# Minibinder design against a Microbacteriaceae Siphovirus-type tail component C-terminal domain-containing protein

Target sequence: MPTRTLGSLNLDTLDDQGVAWTVTDVEGWGATGSSVSQTARARRSGSNSGRKFAQARAMTVHGSVEAPSNFLAAAAIDRLNQAVDLNLTRLTIDEGTGPRWVDVFKTGDVVPDWINDRAFDYSFAVGSDDWRKFGTEVTDSTKLPSTVGGLTLPHTIPFSINATSVTGQVKLTNPGNERGPVMLRIDGPCAGPVITHVSSGAQLIFSSSLVLGPGEYLEVDMEKKTAKANGQSSRSLYILSRGWSNFDPGNNTWSFTAATFNANSKLTVTARPAWL

Starting design: SVDLKISEEEISELIKAVDSIDKKEFKKQFQKVMLRVLRENKDLSPEEKLEIRRQFHKLSHFVVKNSKNKKFRKEIKQIIYNFMDKLQKKFYGS

Here is the predicted structure of the unmutated complex.
């Protein structure tokens, strides 16, 4: 049973007032445009009605509404007009393999086509700034152990490396077919965190002069390439190595360490699967 | 049992609307068929009834979209019968 929602509006339901909502087609959901579409979002301009869009994905949603009364049918049009917004609103579609979503904005008015005083077909056009469809975010975290040092086994390896470089690891799998975004959260106390994306070899290295005290945290948007302490203050100037990484299709591992840490030092990775 | 058949009178009205390229009349007549089907098959779950509505609206949209194509209009009777047979098989296996 497919489900489609636009923001809080369920487009595939019999609601609690007896209004039947169905979606009949979503044009543009299954295919992306050209590589030009991938660069288009930075060039938005103009008004919705006469606007030239450089949008990554263009879609038209077609559906139907059947209500028990004219009042409820008219209210349904009002709900559509509210949901089809000039501001970003999340279109979520689950065709049986789990939900995928795109944040969309209105590019064409809701057009009702009345069958009778209680039923109408509708269409509306939306666009997105991103060509990708995103799945449910996945997250995991790791801490750093409080003790380090000593020889590492097995003895068949030439003389063990000192375990002072102990790391924590986060492993996440992208079941999609496209690179997705990655967000890091690093909780103090720690100084000079280092994050390595193992499969790509990318290292994000912060200076040991970057200090997070107890209760302080650093948020890193790997796609936007930003690092902010405590939700507000940029720490980009502390970056010694700009090893930004993506949530590549398949298995991903992020290794975490720091110049100074304790048992409460923590890395949380949140990433979105992505599809074309 | 479930009666997902369309009567000769019902199909005649749909063909008349398609032949005249009357989008609104086709939608009205096809909705009447849908509502009769839903009314006569009360043992279907709310989810099954919503799926029937979705399938009817999908065919309605497809018919309206293609109604100006002469070749399509010649095939419409068979398209509608095939649709009703597909629904019968989906919900009742025969």

All structures and outcomes here come from computation, and none has been measured experimentally.

## Helix 2 and the face of helix 3

The first mutant has phenylalanine in place of Lys28, which grazes target Ile115, and threonine in place of His57, which hydrogen-bonds to target Ser64 and Glu66. The calculation strongly disfavors the pair and finds no reliable pose. Threonine may be too short to keep the histidine's bonds, but the swaps cannot be separated.

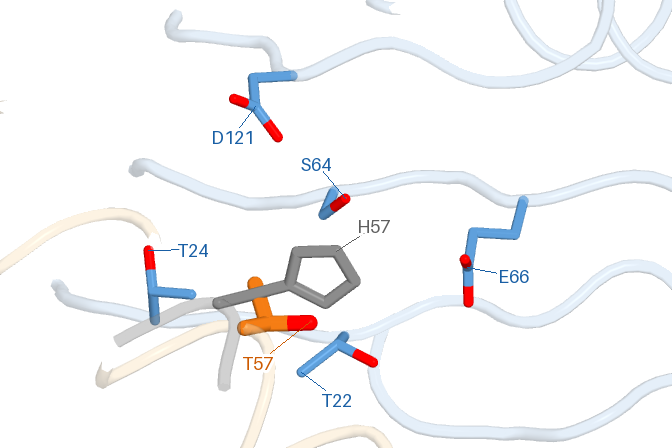
Threonine in place of His57 near target Ser64 and Glu66, with the old side chain gray, the new one orange and target residues blue. Here and below, any dashes link polar atoms that lie close in one sampled model; only those that persist from model to model count as bonds in the text.

Next comes methionine in place of Phe30, a helix 2 residue with no steady target contact. The swap is predicted to be beneficial and enters the baseline. Methionine makes no steady contact either, so the interface does not explain the gain.

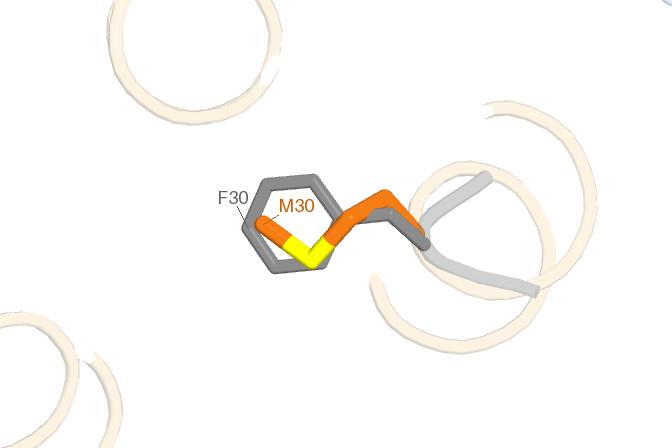
Methionine in place of Phe30, with no target residue close enough to draw.

On helix 3, phenylalanine goes in place of Leu50, which rests on target Met1, Thr13 and Thr22, and tyrosine in place of His61, which brushes target His62. Predicted binding is improved, and both swaps are kept. Phe50 lies against target Thr13, Leu14, Ala20 and Trp21, while Tyr61 covers Thr24, Asp25 and His62 and hydrogen-bonds to Asp25. Binder Lys65 gains a salt bridge to Asp25, though His57 loses its bond to Ser64. The larger rings probably cover these strands more fully, and either could account for the gain.

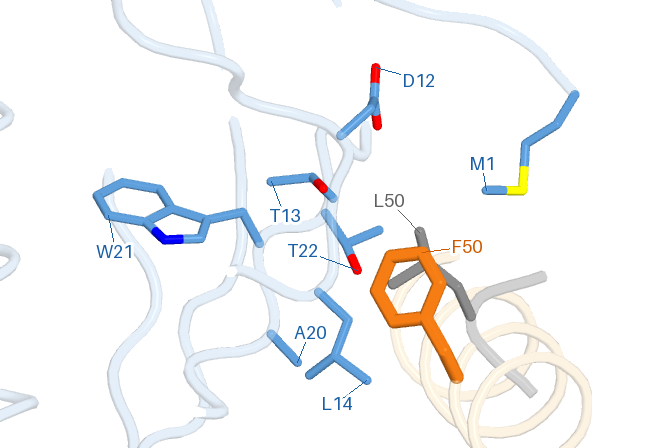
Phenylalanine in place of Leu50, with target Thr13, Leu14, Ala20 and Trp21.

## Charged contacts and the Ala20 patch

This mutant puts glutamate in place of both Lys27, which forms salt bridges with target Asp113 and Asp121, and His57, which hydrogen-bonds to target Glu66. It comes out far behind in the prediction, with no dependable pose. Both new carboxylates would face acidic residues, so repulsion is a likely cause.

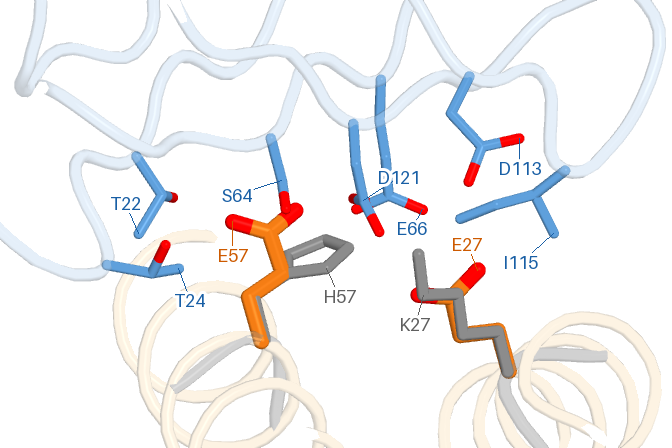
Glutamates in place of Lys27 and His57, laid onto the earlier pose near target Glu66, Asp113 and Asp121.

A lone swap puts isoleucine in place of Arg53, a salt-bridge partner of target Glu66. Predicted binding is sharply reduced. Isoleucine hardly reaches Glu66 and the binder shifts: Lys27 loses both salt bridges, Gln31 loses its bond to target Asn116, and binder Lys74 pairs with Asp113. In this baseline, the arginine seems to help hold the pose.

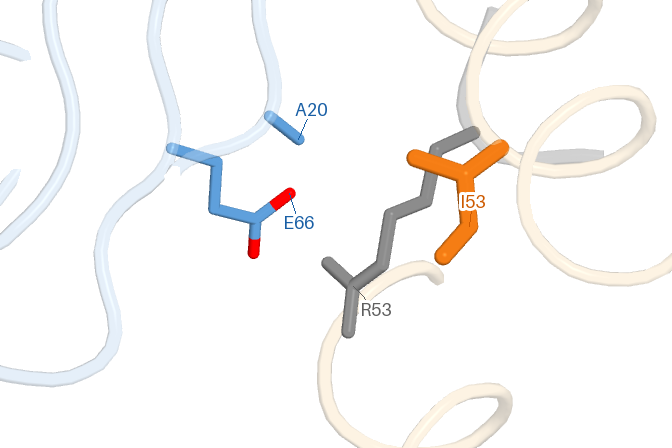
Isoleucine in place of Arg53, with target Ala20 and Glu66.

Glutamate in place of Phe50, which covers target Leu14, Ala20 and Trp21, is combined with asparagine in place of His57, which touches target Ser64 and Glu66. The combination is predicted to be highly deleterious, and its placement is uncertain. Burying a charge on a largely nonpolar patch is probably costly, and losing the histidine may add to that.

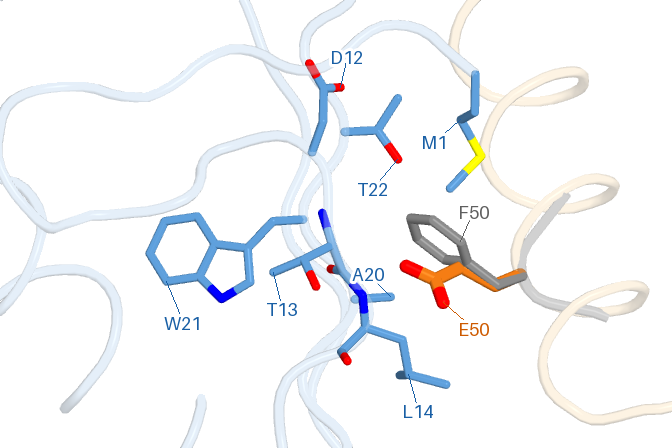
Glutamate in place of Phe50, laid onto the earlier pose beside target Leu14, Ala20 and Trp21.

Another mutant has glutamine in place of Phe50, on that same patch, and histidine in place of Arg54, which leans on target Thr22. The calculation puts it well behind. Gln50 hydrogen-bonds to the Trp21 backbone but gives up packing on Thr13 and Ala20. His54 touches target Met1, Pro2 and Thr22, and binder Arg53 loses Glu66. The new bond apparently cannot offset these losses.

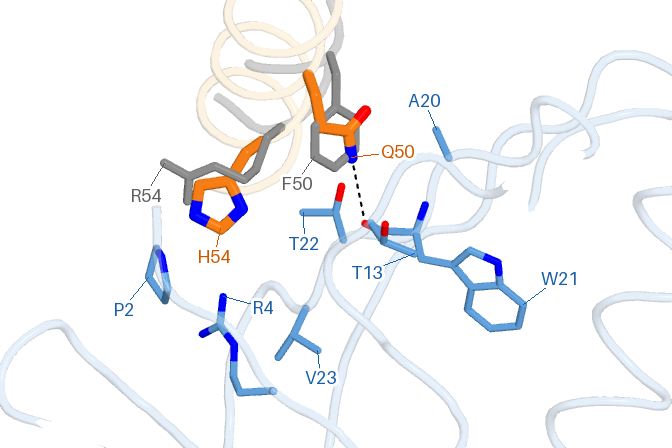
Glutamine in place of Phe50 and histidine in place of Arg54, near target Pro2, Trp21 and Thr22.

## Around target Glu66 and the neighboring strands

On helix 2, histidine goes in place of Gln31, which hydrogen-bonds to target Glu66 and Asn116 and touches Ile115, and isoleucine in place of Val37, which has no steady target contact. This mutant is favored by the calculation and becomes the baseline. His31 keeps those contacts and adds packing on Glu66 and Ala119, while binder His57 regains its bond to Ser64. A ring that both packs and hydrogen-bonds plausibly suits this site, though Ile37 could contribute indirectly.

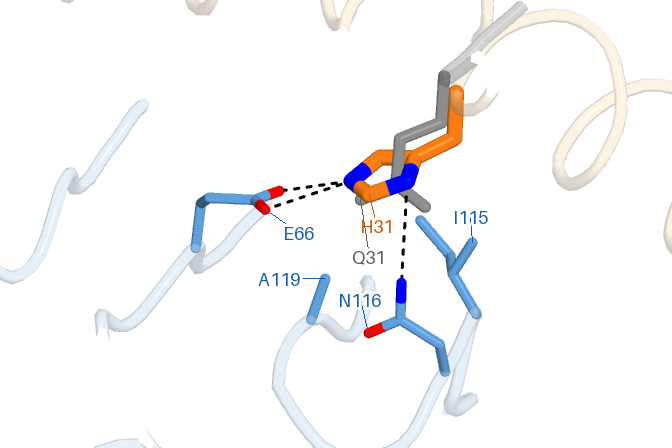
Histidine in place of Gln31, with target Glu66, Ile115, Asn116 and Ala119.

Asparagine in place of His31 and leucine in place of Arg53 alter two residues that both engage target Glu66. Predicted binding is greatly reduced. Neither newcomer holds a steady contact, the pose moves, and Lys27 loses its salt bridges. Releasing Glu66 from both helices at once may let the binder slide.

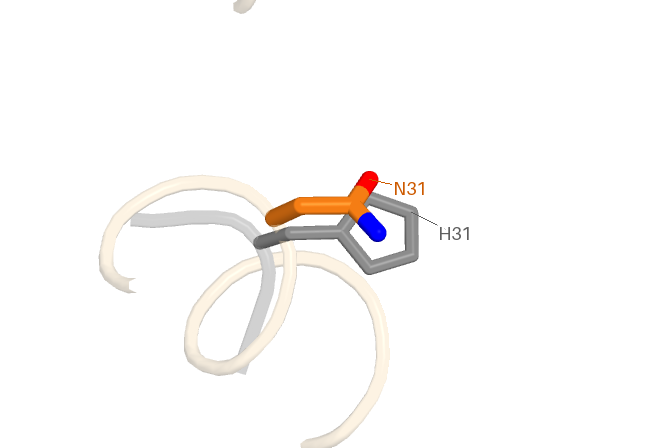
Asparagine in place of His31, with the old binder laid onto the new pose and no target residue close enough to draw.

The next mutant carries glutamine in place of Arg53, which pairs with target Glu66, and leucine in place of Tyr61, which spans target Thr24, Asp25 and His62. It is heavily disfavored by the calculation. Gln53 touches Glu66 without a salt bridge, and Leu61 retains only Thr24. Lacking a ring and a hydroxyl, leucine probably fits this polar surface less well, although either swap could be responsible.

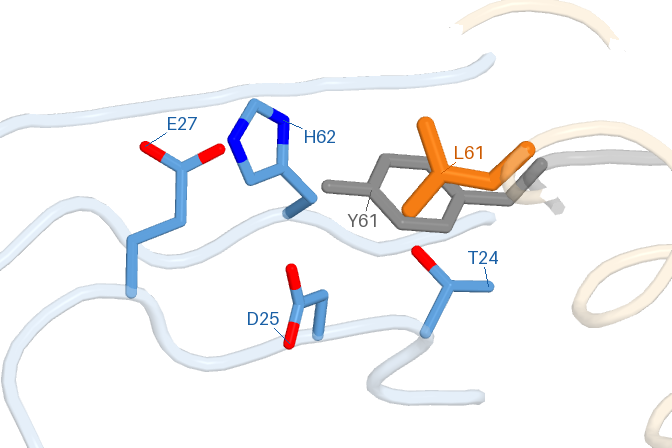
Leucine in place of Tyr61, with target Thr24, Asp25 and His62.

Leucine in place of Phe50, which stretches from target Met1 to Trp21, comes with methionine in place of Arg54, which touches target Met1 and Thr22. The prediction leaves this mutant far behind. Met54 keeps those neighbors and adds Asp12, but Leu50 reaches only Met1 and Thr13. The shrunken footprint suggests that size matters at position 50, as well as nonpolar character.

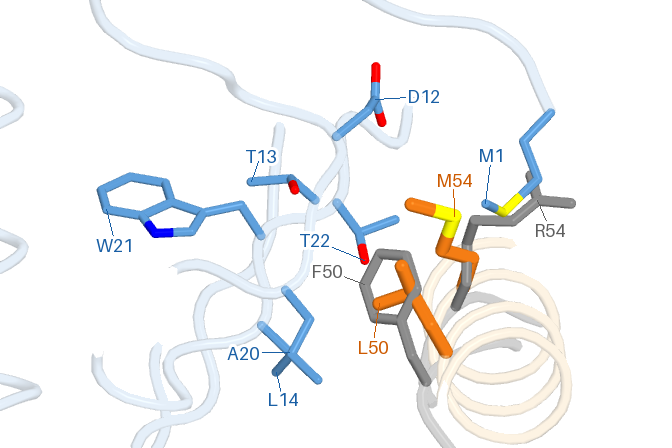
Leucine in place of Phe50 and methionine in place of Arg54, near target Met1, Thr13 and Thr22.

Leucine in place of Phe50 is also tried with isoleucine in place of Arg53, changing the residues on the target's Ala20 patch and Glu66. The predicted effect is strongly deleterious. Leu50 touches only Leu14, Ile53 skims Glu66, and the binder shifts so that Lys74 and Lys77 take over Asp113 from Lys27. The movement resembles that seen with Ile53 alone, so the leucine need not be its cause.

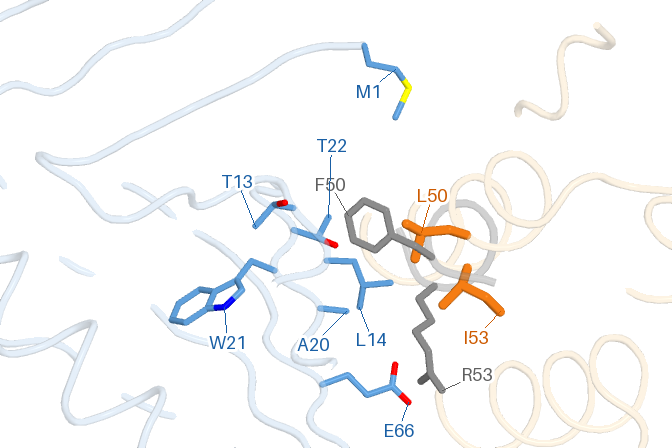
Leucine in place of Phe50 and isoleucine in place of Arg53, with target Leu14, Ala20 and Glu66.

Phenylalanine goes in place of Met34, which grazes target Glu66, and tyrosine in place of Lys58, which rests on target Thr24. Predicted binding falls steeply. Phe34 still only grazes Glu66, while Tyr58 keeps Thr24 and hydrogen-bonds to target Arg4. These contacts leave the drop unexplained.

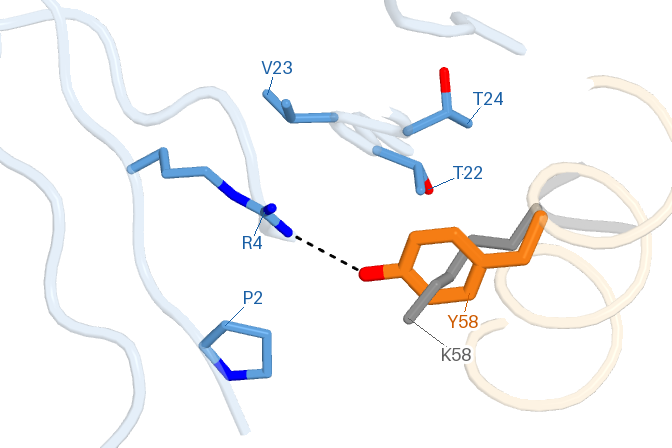
Tyrosine in place of Lys58, with target Arg4 and Thr24.

Isoleucine in place of Arg53, the partner of target Glu66, is now paired with glutamate in place of Tyr92, a helix 4 residue without steady target contact. The mutant comes out ahead in the prediction, and both swaps are carried forward. This time the pose holds and Ile53 packs on Ala20 and Glu66. Binder Met34 settles against Glu66, and His57 moves its hydrogen bond from Ser64 to Thr22. Glu92 stays off the interface, yet it is the only difference from the baseline besides Ile53. It may act indirectly, perhaps together with His31 or Ile37, which the lone Ile53 mutant lacked.

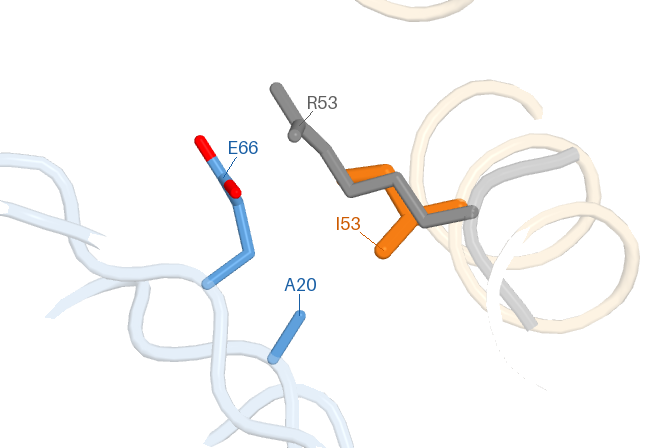
Isoleucine in place of Arg53, beside target Ala20 and Glu66.

## The Ile115 and Asp25 sides

Threonine goes in place of His31, which contacts target Glu66, Ile115 and Ala119, and lysine in place of Tyr61, which hydrogen-bonds to target Asp25. The calculation disfavors this by a wide margin and yields no trustworthy pose. Lysine could in principle pair with Asp25, but removing rings from two separate patches probably costs too much packing.

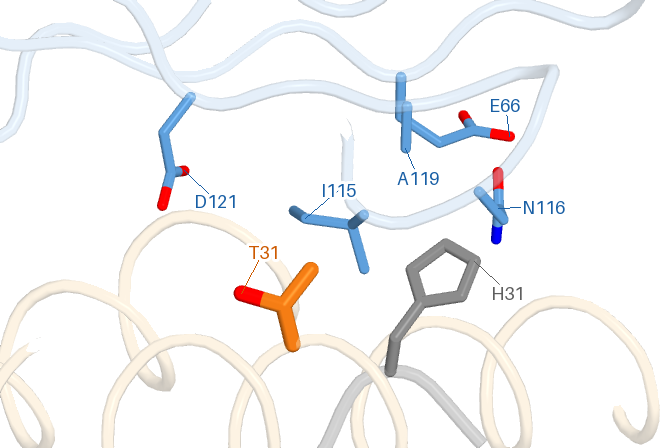
Threonine in place of His31, with target Glu66, Ile115 and Ala119.

Arginine in place of Lys27, which bridges target Asp113 and Asp121, accompanies asparagine in place of His31, which bonds to target Glu66. The pair is predicted to be roughly neutral, and the baseline stays. Arg27 keeps the Asp121 salt bridge but not the one to Asp113. Asn31 touches only Ile115, which binder Lys28 now contacts too. Histidine thus appears dispensable in this setting, although the contacts do not show what compensates.

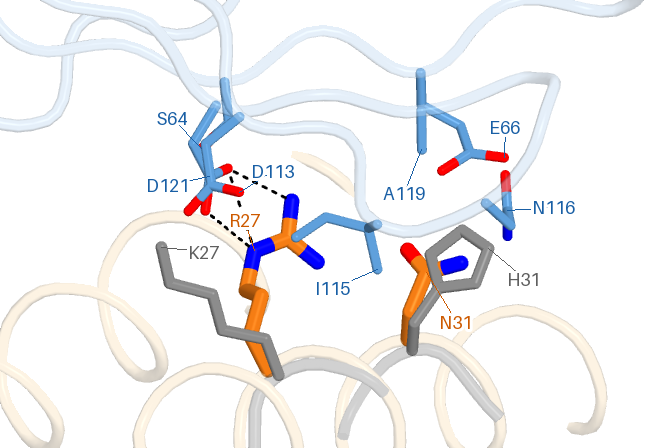
Arginine in place of Lys27 and asparagine in place of His31, near target Glu66, Ile115 and Asp121.

## What the target asks of a binder

The best design carries Met30, His31, Ile37, Phe50, Ile53, Tyr61 and Glu92. It comes out far ahead of the start in the prediction, with a confidently modelled interface.

Final sequence: SVDLKISEEEISELIKAVDSIDKKEFKKQMHKVMLRILRENKDLSPEEKFEIIRQFHKLSYFVVKNSKNKKFRKEIKQIIYNFMDKLQKKFEGS

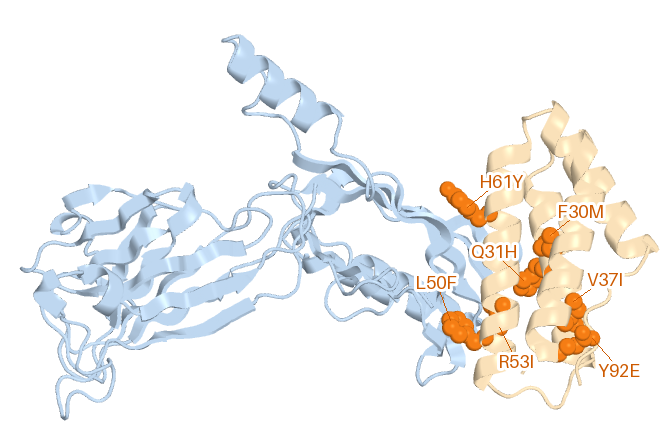
The final complex, with the target pale blue, the binder pale orange and side chains that differ from the start as orange spheres.

On binder helix 3, the predictions favor phenylalanine at 50 over target Met1, Thr13, Leu14 and Ala20, and tyrosine at 61 over Thr24, Asp25 and His62, with Lys65 also pairing with Asp25. Between them, Arg54 packs on Met1 and Thr22, and His57 lies along Thr22, Ser64 and Val65. Position 53 depends on context: isoleucine against Ala20 and Glu66 is favored only in the design that also has Glu92, and the other mutants lacking arginine there fall far behind.

On helix 2, the predictions favor a positive side chain at 27 facing target Asp113 and Asp121. Histidine at 31 suits Glu66, Ile115 and Ala119, though asparagine is tolerated alongside Arg27, and Met34 adds packing on Glu66.

The calculation disfavors mutants with acidic residues facing the target's carboxylates, with smaller or polar residues at 50, with leucine or lysine at 61, or without His57. Each of those results comes from paired swaps, so the cost of any single change remains an inference.